Engineer: The target is a lipoyl-binding domain-containing protein from Betaproteobacteria.

Target sequence: MAHFVASPAAHAGEEESEGGKLTAAMPGKVNAVLAKAGETVSKDAPLMVMEAMKMKHAINAPGDGTSSEIFYGVGDQVQEGAPLLTFEAAAV

Starting minibinder: PSKRLERLKERVKEEVFRNVLKIWELIRRLFPEDDEDAKKLKKELYEVFEDFQDEVEKIESEKELRRAAERAQKKLAEIFERVLKVAEERRKNQ

Folding the sequences together gives this model.
Amino acid sequence: MAHFVASPAAHAGEEESEGGKLTAAMPGKVNAVLAKAGETVSKDAPLMVMEAMKMKHAINAPGDGTSSEIFYGVGDQVQEGAPLLTFEAAAV
Amino acid sequence: PSKRLERLKERVKEEVFRNVLKIWELIRRLFPEDDEDAKKLKKELYEVFEDFQDEVEKIESEKELRRAAERAQKKLAEIFERVLKVAEERRKNQ
């Protein structure tokens, strides 16, 4: 209970929110897809840009790793909670 | 309006929007899908941000912008506290 406000933002390095998937926080439209399946990226690298409430915001890599599967393309409308892509964290 | 003011407007909108995202995500975690209380809280959140965006469009000074941002953040904090209160009350009734 005490941690629920801080969960998503306080866990910027969170590996996954649903089985290695990064999910949409709210309903929106995919503005850009920057990740490529199989591409290795660094923590905080932008993977996708979403547009919600007329604001663009990036979905960033939660750590070093690889995007393995991307479920949406530019212009797609997505529901809140929709899986956007799978992300495989690099072994430390 | 100056280039500095326009850049500041964008930064402030981004900051307020980040808080909107956090609260929206919290509602999604604490309430079932399609919950009526969650719908009302999300609608309030949307309206606060929409009104804030409209206000920012008309602002011509950094002082006015700061005050508008403070009002928006206060409204978001109030919604945040209501999210916690409603979620806790629902758990006590189970």
């Amino acid at each position: 209970m005490a941690h629920f406000v801080a969960s998503p933002a306080a866990h910027a390095g969170e590996e996954e929110s649903e089985g290695g998937k990064l999910t949409a926080a709210m309903p929106g439209k995919v503005n850009a897809v920057l990740a490529k399946a199989g591409e290795t990226v660094s923590k905080d690298a932008p993977l996708m840009v979403m547009e919600a409430m007329k604001m663009k915001h990036a979905i960033n890599a939660p750590g070093d790793g690889t995007s393995s599967e991307i479920f949406y393309g530019v212009g797609d409308q997505v529901q809140e909670g929709a899986p956007l892509l799978t992300f495989e964290a690099a072994a430390v | 309006p100056s280039k500095r003011l326009e850049r500041l407007k964008e930064r402030v909108k981004e900051e307020v929007f980040r808080n909107v995202l956090k609260i929206w995500e919290l509602i999604r975690r604490l309430f079932p899908e399609d919950d009526e209380d969650a719908k009302k809280l999300k609608k309030e959140l949307y309206e606060v941000f929409e009104d804030f965006q409209d206000e920012v469009e008309k602002i011509e000074s950094e002082k006015e912008l700061r005050r508008a941002a403070e009002r928006a953040q206060k409204k978001l904090a109030e919604i945040f506290e209501r999210v916690l209160k409603v979620a806790e009350e629902r758990r006590k009734n189970q």

Analyst: All structures and binding outcomes here come from computation rather than measurement.

Engineer: Does the binder mutation E25K favour or disfavour binding?

Analyst: It is predicted to favour binding, so this variant becomes the template. Glu25, on the binder's first helix, only grazes target Ala25, whereas lysine lies against target Ala12, Glu16 and Ala25. The pose shifts, and binder Arg28 gains a salt bridge to Glu16. A positive charge probably suits this glutamate-rich loop better than a negative one.

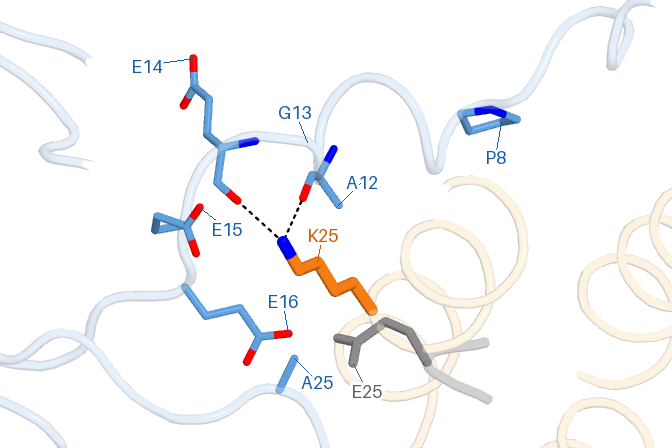
Close-up of E25K near target Ala12, Glu16 and Ala25, with the old side chain gray, the new one orange and target residues blue. The close-ups each come from a single predicted structure, whose polar contacts are dashed; the text follows the consensus of the predictions, so the two can differ.

Engineer: Summarise the consequence of V20A+Q73K.

Analyst: Greatly reduced binding is predicted. Binder Val20 rests on target Met53, a contact the shorter alanine loses. On the third helix, Gln73 just brushes target Phe4, and lysine finds no lasting partner. The pose moves too. Lost hydrophobic packing is a plausible cause, though the two mutations aren't separated.

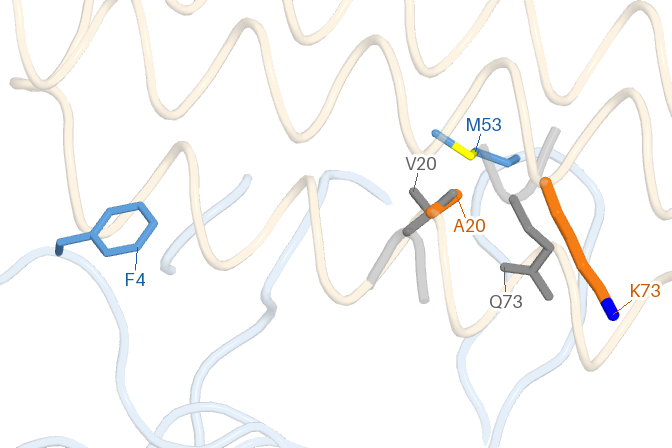
Close-up of V20A+Q73K with target Phe4 and Met53.

Engineer: Is F17Q likely to hurt the interaction?

Analyst: Yes, severely, according to the prediction. Binder Phe17 nestles among target Met26, Ala52, Met53, Met55 and His57. With glutamine, no reliable binding arrangement emerges. This largely nonpolar patch seems to need a broad hydrophobic side chain, which a flexible amide cannot supply.

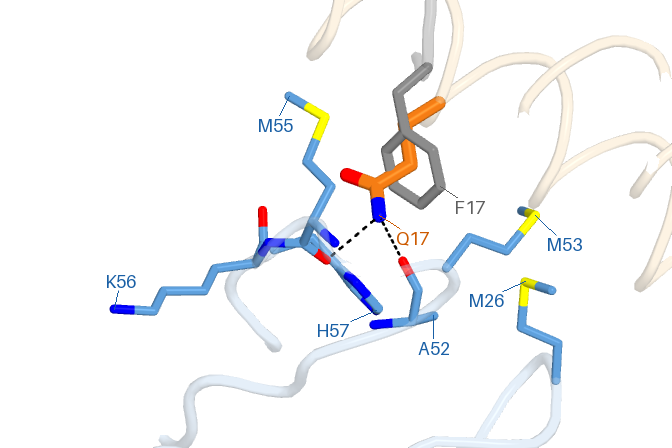
Close-up of F17Q with target Met26, Ala52, Met53, Met55 and His57.

Engineer: Would E14N strengthen the grip?

Analyst: No, predicted binding stays roughly where it was, and the template is kept. Binder Glu14 leans on target Met55, while the shorter asparagine only skims Met55 and Lys56. The negative charge appears dispensable here.

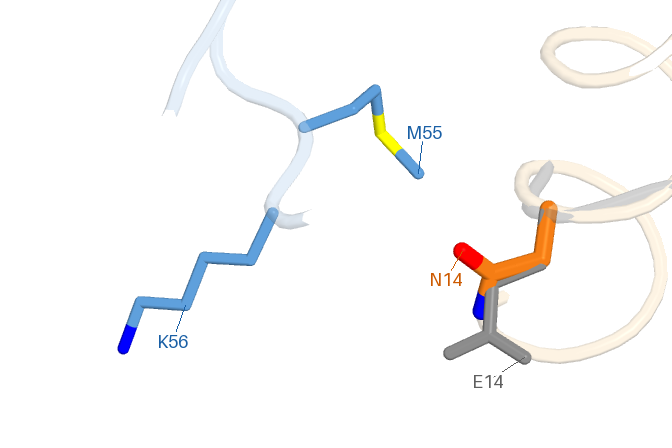
Close-up of E14N with target Met55 and Lys56, the old binder laid onto the new pose.

Engineer: Which way does V20Y+L26Q+R28Y+K42V move binding?

Analyst: It strongly disfavours predicted binding, leaving no trustworthy pose. In the template, Val20 contacts target Met53 and Leu26 grazes target Ala9. Arg28 forms salt bridges with target Glu16 and Glu80, and Lys42, on the second helix, also pairs with Glu80. Removing both charges while crowding Met53 with tyrosine could explain it, but no single mutation can be blamed.

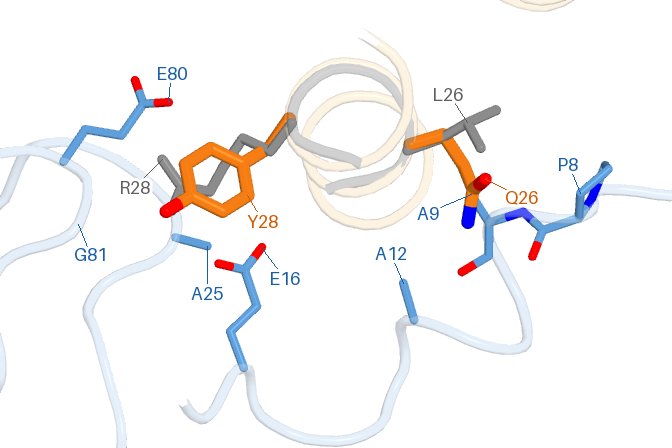
Close-up of L26Q+R28Y with target Ala9, Glu16, Ala25 and Glu80, the variant laid onto the earlier design's pose.

Engineer: What is the consequence of F17H+W24F+A77L+F80Q?

Analyst: Much weaker binding is expected. His17 keeps target Met53, Met55 and His57 but loses Met26 and Ala52. Phe24 gives up tryptophan's hydrogen bond to the target's Ala25 backbone and its contact with Met53. On the third helix, Leu77 stays against target Phe4, and Gln80 trades target Ser7 for Phe4 while keeping Pro8. Binder Arg28 also loses its Glu80 salt bridge. Shrinking two central aromatics is my likeliest explanation.

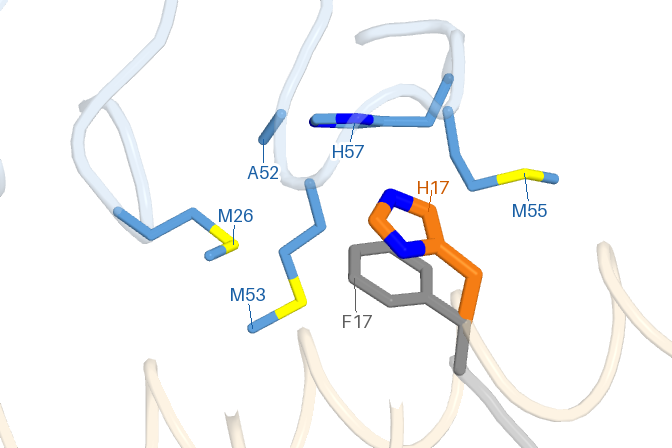
Close-up of F17H with target Met26, Ala52, Met53, Met55 and His57.

Engineer: Is V20A+K22Y likely to harm binding?

Analyst: Yes, the predicted loss is large. Tyr22 settles against target His11, where lysine only brushed Ala12, but Ala20 again falls short of target Met53. Both variants containing V20A lose that contact, which suggests it matters, although each carries another mutation.

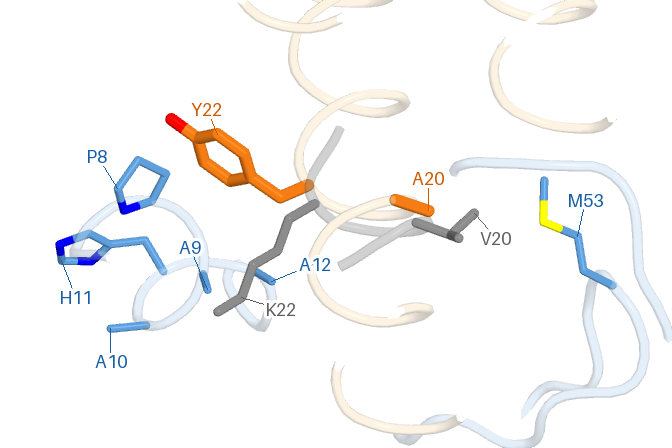
Close-up of V20A+K22Y with target His11, Ala12 and Met53.

Engineer: Would K13M+L21D+K25E+R28N tighten the grip?

Analyst: No, the modelled grip weakens drastically, with no dependable pose. In the template, Lys13 touches target Met55, Leu21 covers target Met26 and His57, and Lys25 and Arg28 meet target Glu16. The variant puts an acid at a hydrophobic contact, restores another beside the acidic loop and removes arginine's salt bridges. Any of these could contribute.

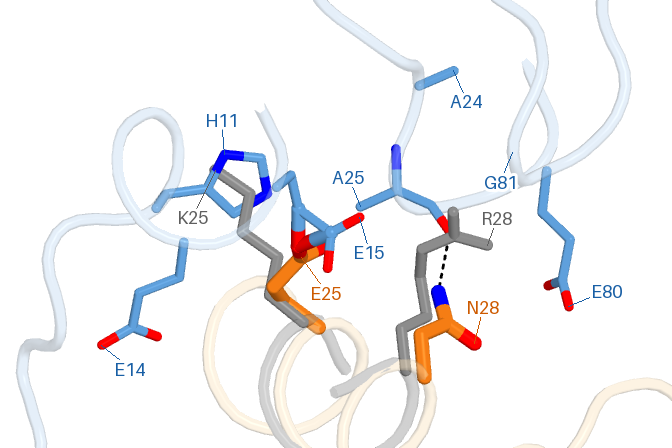
Close-up of K25E+R28N with target Glu14, Glu15, Ala25 and Glu80.

Engineer: Does E14Q+E33R favour or disfavour binding?

Analyst: It favours binding in the prediction, and both mutations enter the template. Gln14 keeps the contact with target Met55 and adds a hydrogen bond to the target's Lys56 backbone, perhaps because it reaches further than asparagine. In a binder loop, Glu33 has no stable partner, while arginine lightly touches target Glu80. Either the hydrogen bond or the more complementary charge could be responsible.

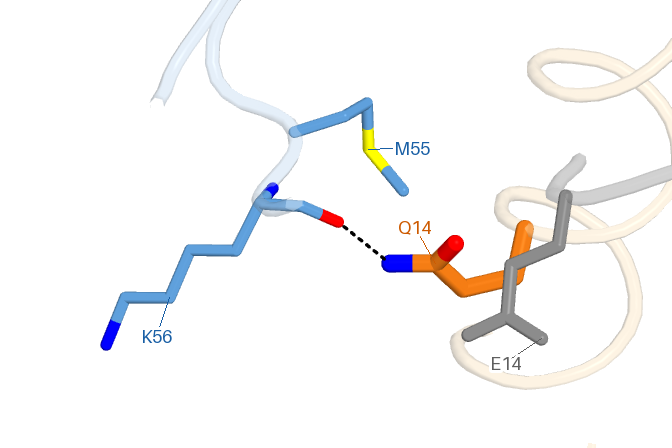
Close-up of E14Q with target Met55 and Lys56.

Engineer: Summarise what W24F+R28N does.

Analyst: Reduced binding is predicted. Phe24 touches target Ala25, Met26 and Glu80, but loses Met53 and cannot donate tryptophan's hydrogen bond. Asn28 bonds to the Ala25 backbone instead, yet forfeits the salt bridges to target Glu16 and Glu80. The replacement bond apparently doesn't cover those losses.

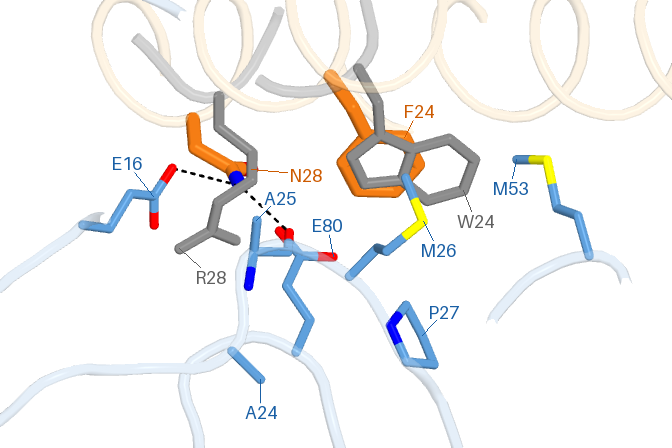
Close-up of W24F+R28N with target Glu16, Ala25, Met26, Met53 and Glu80.

Engineer: Is W24R likely to hurt?

Analyst: Yes, it is expected to hurt badly. Arg24 makes a salt bridge with target Glu80 and still touches Met26, but the Ala25 hydrogen bond and Met53 contact disappear. Binder Val20 also leaves Met53, and Arg28 loses target Glu16. An extra charge pair seems a poor substitute for a ring that both packs and hydrogen-bonds.

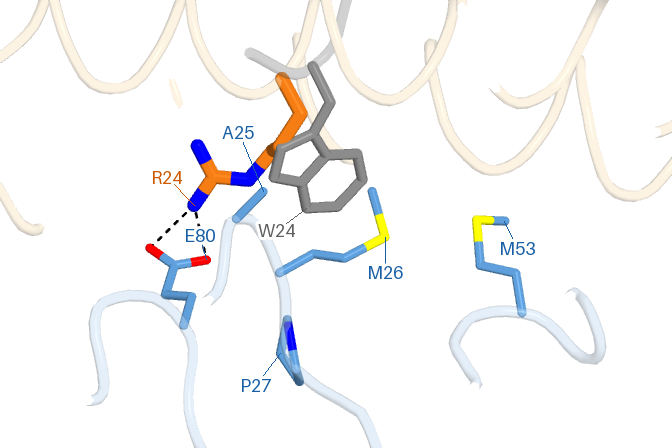
Close-up of W24R with target Ala25, Met26, Met53 and Glu80.

Engineer: Would K13Q+V20L+K42A+F49W strengthen the hold?

Analyst: No, the predicted hold is far weaker. Gln13 still meets target Met55, and Leu20 still meets Met53. Trp49, on the second helix, keeps both methionines and adds a hydrogen bond to the Met53 backbone. However, Ala42 loses the salt bridge to target Glu80, and the pose shifts, taking binder Phe17 off Met26, Leu21 off His57 and Trp24 off Met53. The bulkier residues may push the central contacts apart.

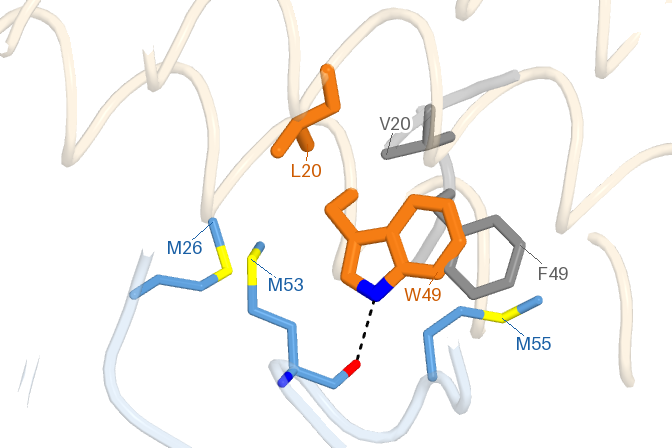
Close-up of V20L+F49W with target Met26, Met53 and Met55.

Engineer: Is K25F favourable or unfavourable?

Analyst: Strongly unfavourable for predicted binding. In the current template, Lys25 hydrogen-bonds to the backbone of target Glu14 and lies along target Glu16 and Ala25. Phenylalanine touches only Glu15. As the pose shifts, binder Trp24 swaps its bond to the Ala25 backbone for one to Glu80, and Arg28 gains backbone bonds. Together with E25K, this suggests the loop prefers a positive hydrogen-bond donor.

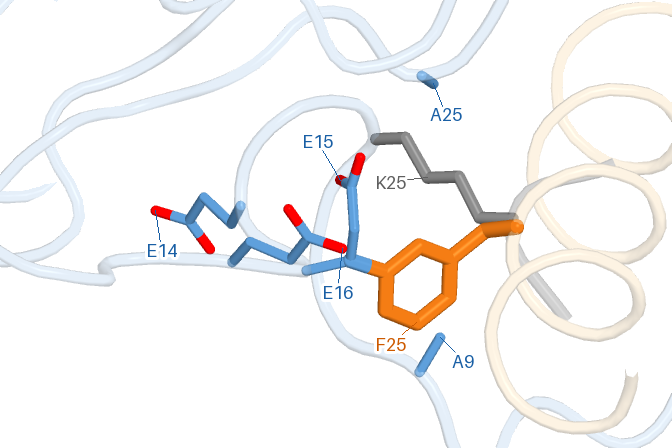
Close-up of K25F with target Glu14, Glu15, Glu16 and Ala25.

Engineer: What follows from K13L+R18M+N19K+A77G?

Analyst: Enhanced binding is predicted, and all four join the template. Leu13 keeps the contact with target Met55, now with a wholly nonpolar side chain. Met18 lies against target His11 and Ala12, where arginine had no consistent partner. Lys19 and Gly77 give up contacts with target Phe4, as do binder Ile23 and Phe80 in the shifted pose. Added hydrophobic packing may explain the gain, though no mutation is isolated, and Phe4 appears expendable.

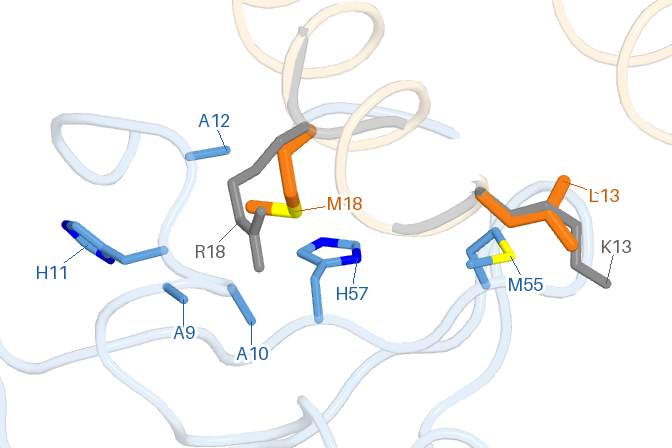
Close-up of K13L+R18M with target His11, Ala12 and Met55, the old binder laid onto the new pose.

Engineer: Is E10Q+Q14R+F17W+R28F likely to damage the interaction?

Analyst: Yes, heavily, in the prediction. Binder position 10 stays off the interface. Arg14 keeps the bond to the target's Lys56 backbone but loses Met55, and Trp17 loses target His57. Phe28 sits against target Glu16, Ala25, Glu80 and Gly81 but cannot form salt bridges. Binder Leu13 and Leu21 also slip off Met55 and Met26, respectively. Lost charge pairing and an oversized ring at 17 are both plausible causes.

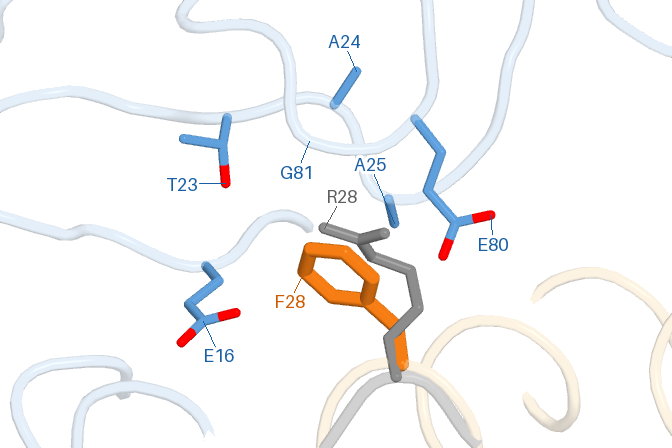
Close-up of R28F with target Glu16, Ala25, Glu80 and Gly81, the old binder laid onto the new pose.

Engineer: Would W24F alone strengthen the grip?

Analyst: No, the computed grip is much weaker. Phenylalanine again loses the hydrogen bond to target Ala25 and the packing on Met53. The pose shifts, and binder Val20 leaves Met53, although Tyr46 picks up target Met26. With the mutation isolated, I infer that being aromatic is not enough here: tryptophan's size and ring NH probably both count.

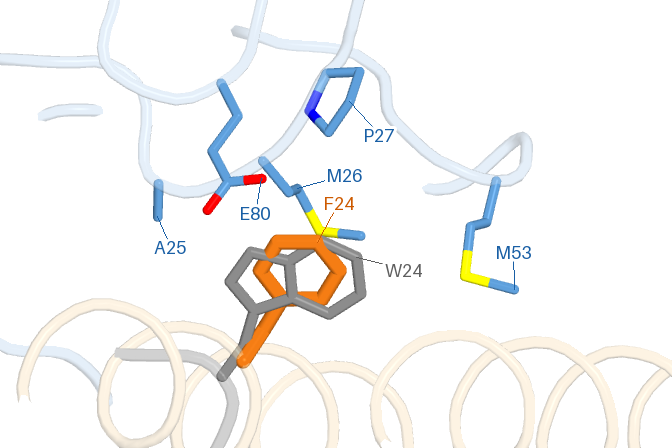
Close-up of W24F with target Ala25, Met26, Met53 and Glu80.

Engineer: Does R11L favour or disfavour binding?

Analyst: It does neither to any clear degree in the prediction, so the template stands. Neither arginine nor leucine at this first-helix position makes lasting contact with the target, which probably explains the indifference.

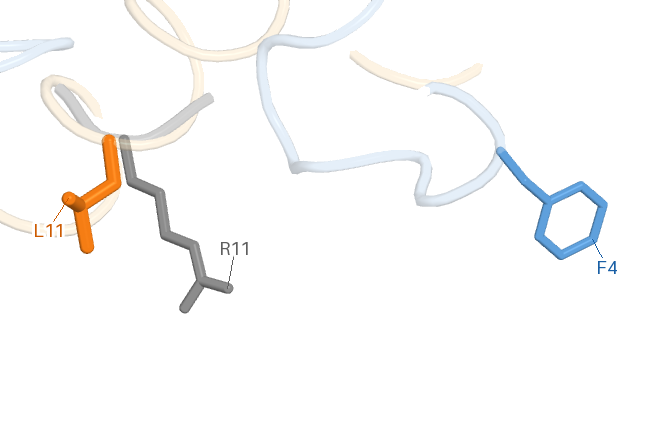
Close-up of R11L with target Phe4.

Engineer: Summarise the effect of E10A+L13I+R28Y+K42Q.

Analyst: Sharply reduced binding is predicted. Ala10 remains out of contact, and Ile13 keeps target Met55. Tyr28 hydrogen-bonds to target Thr23 but loses both salt bridges, while Gln42 merely brushes target Glu80. In the shifted pose, binder Gln14 loses its backbone bond and Phe17 leaves Met26 and Ala52. Neutralising both salt-bridge partners of Glu80 may unsettle the wider interface.

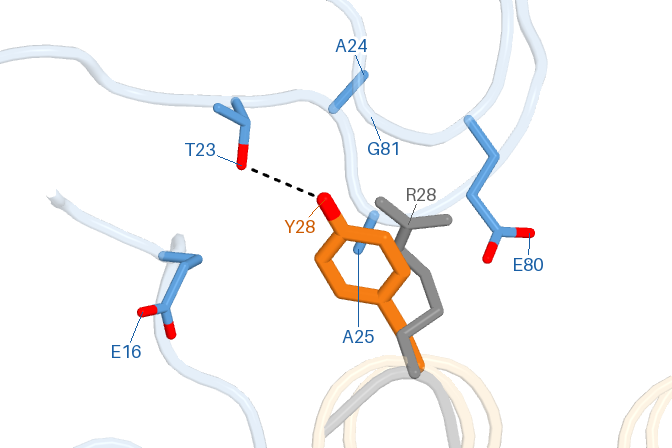
Close-up of R28Y with target Glu16, Thr23, Ala25 and Glu80, the old binder laid onto the new pose.

Engineer: Is M18A+V20A likely to hurt?

Analyst: Yes, predicted binding drops. Binder Met18 touches target His11 and Ala12, and Val20 touches Met53, but neither alanine holds a contact. Both are probably too short, though their shares of the loss are unknown.

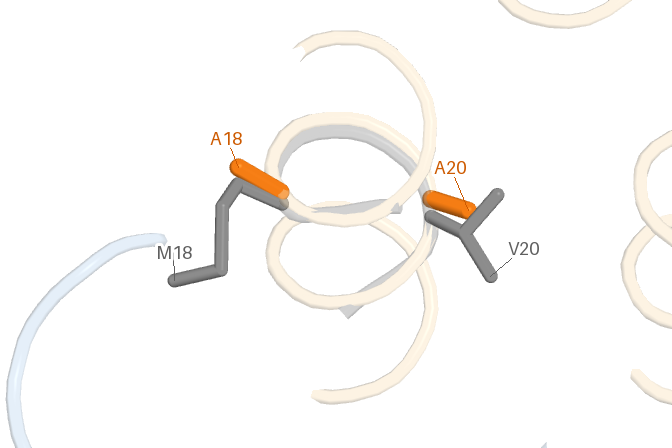
Close-up of M18A+V20A, the old binder laid onto the new pose, with no target residue near enough to be drawn.

Engineer: Which design is best overall?

Analyst: The template carrying K13L+E14Q+R18M+N19K+E25K+E33R+A77G. It is predicted to bind far better than the starting design, with a confidently modelled interface.

Final sequence: PSKRLERLKERVLQEVFMKVLKIWKLIRRLFPRDDEDAKKLKKELYEVFEDFQDEVEKIESEKELRRAAERAQKKLGEIFERVLKVAEERRKNQ

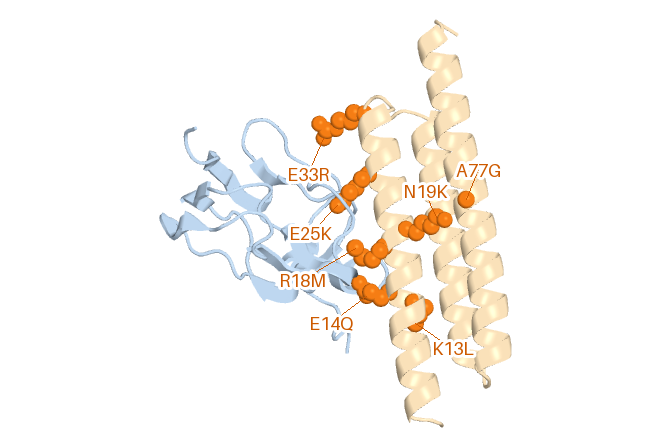
The whole final complex, with the target pale blue, the binder pale orange and side chains that differ from the start as orange spheres.

Engineer: What does this target want from a binder?

Analyst: The predictions favour a snug hydrophobic cover over target Met26, Met53, Met55 and His57. Binder Phe17 and Trp24 have the clearest support, with Trp24 also hydrogen-bonding to the target's Ala25 backbone. Leu13, Val20, Leu21, Tyr46 and Phe49 complete the cover. At its edges, binder Met18 meets target His11 and Ala12, while Gln14 and Gln53 bond to the target backbone at Lys56 and Met53.

They also favour long, positive side chains facing the target's acids: Lys25 at the loop from Glu14 to Glu16, Arg28 between Glu16 and Glu80, and Lys42 beside Glu80. The evidence for Arg28 and Lys42 comes only from combined mutations.

They argue against a polar residue at binder position 17, phenylalanine or arginine at 24, and glutamate or phenylalanine at 25. More tentatively, avoid shrinking Val20, adding bulk around target Met53, or trading the salt bridges for neutral contacts.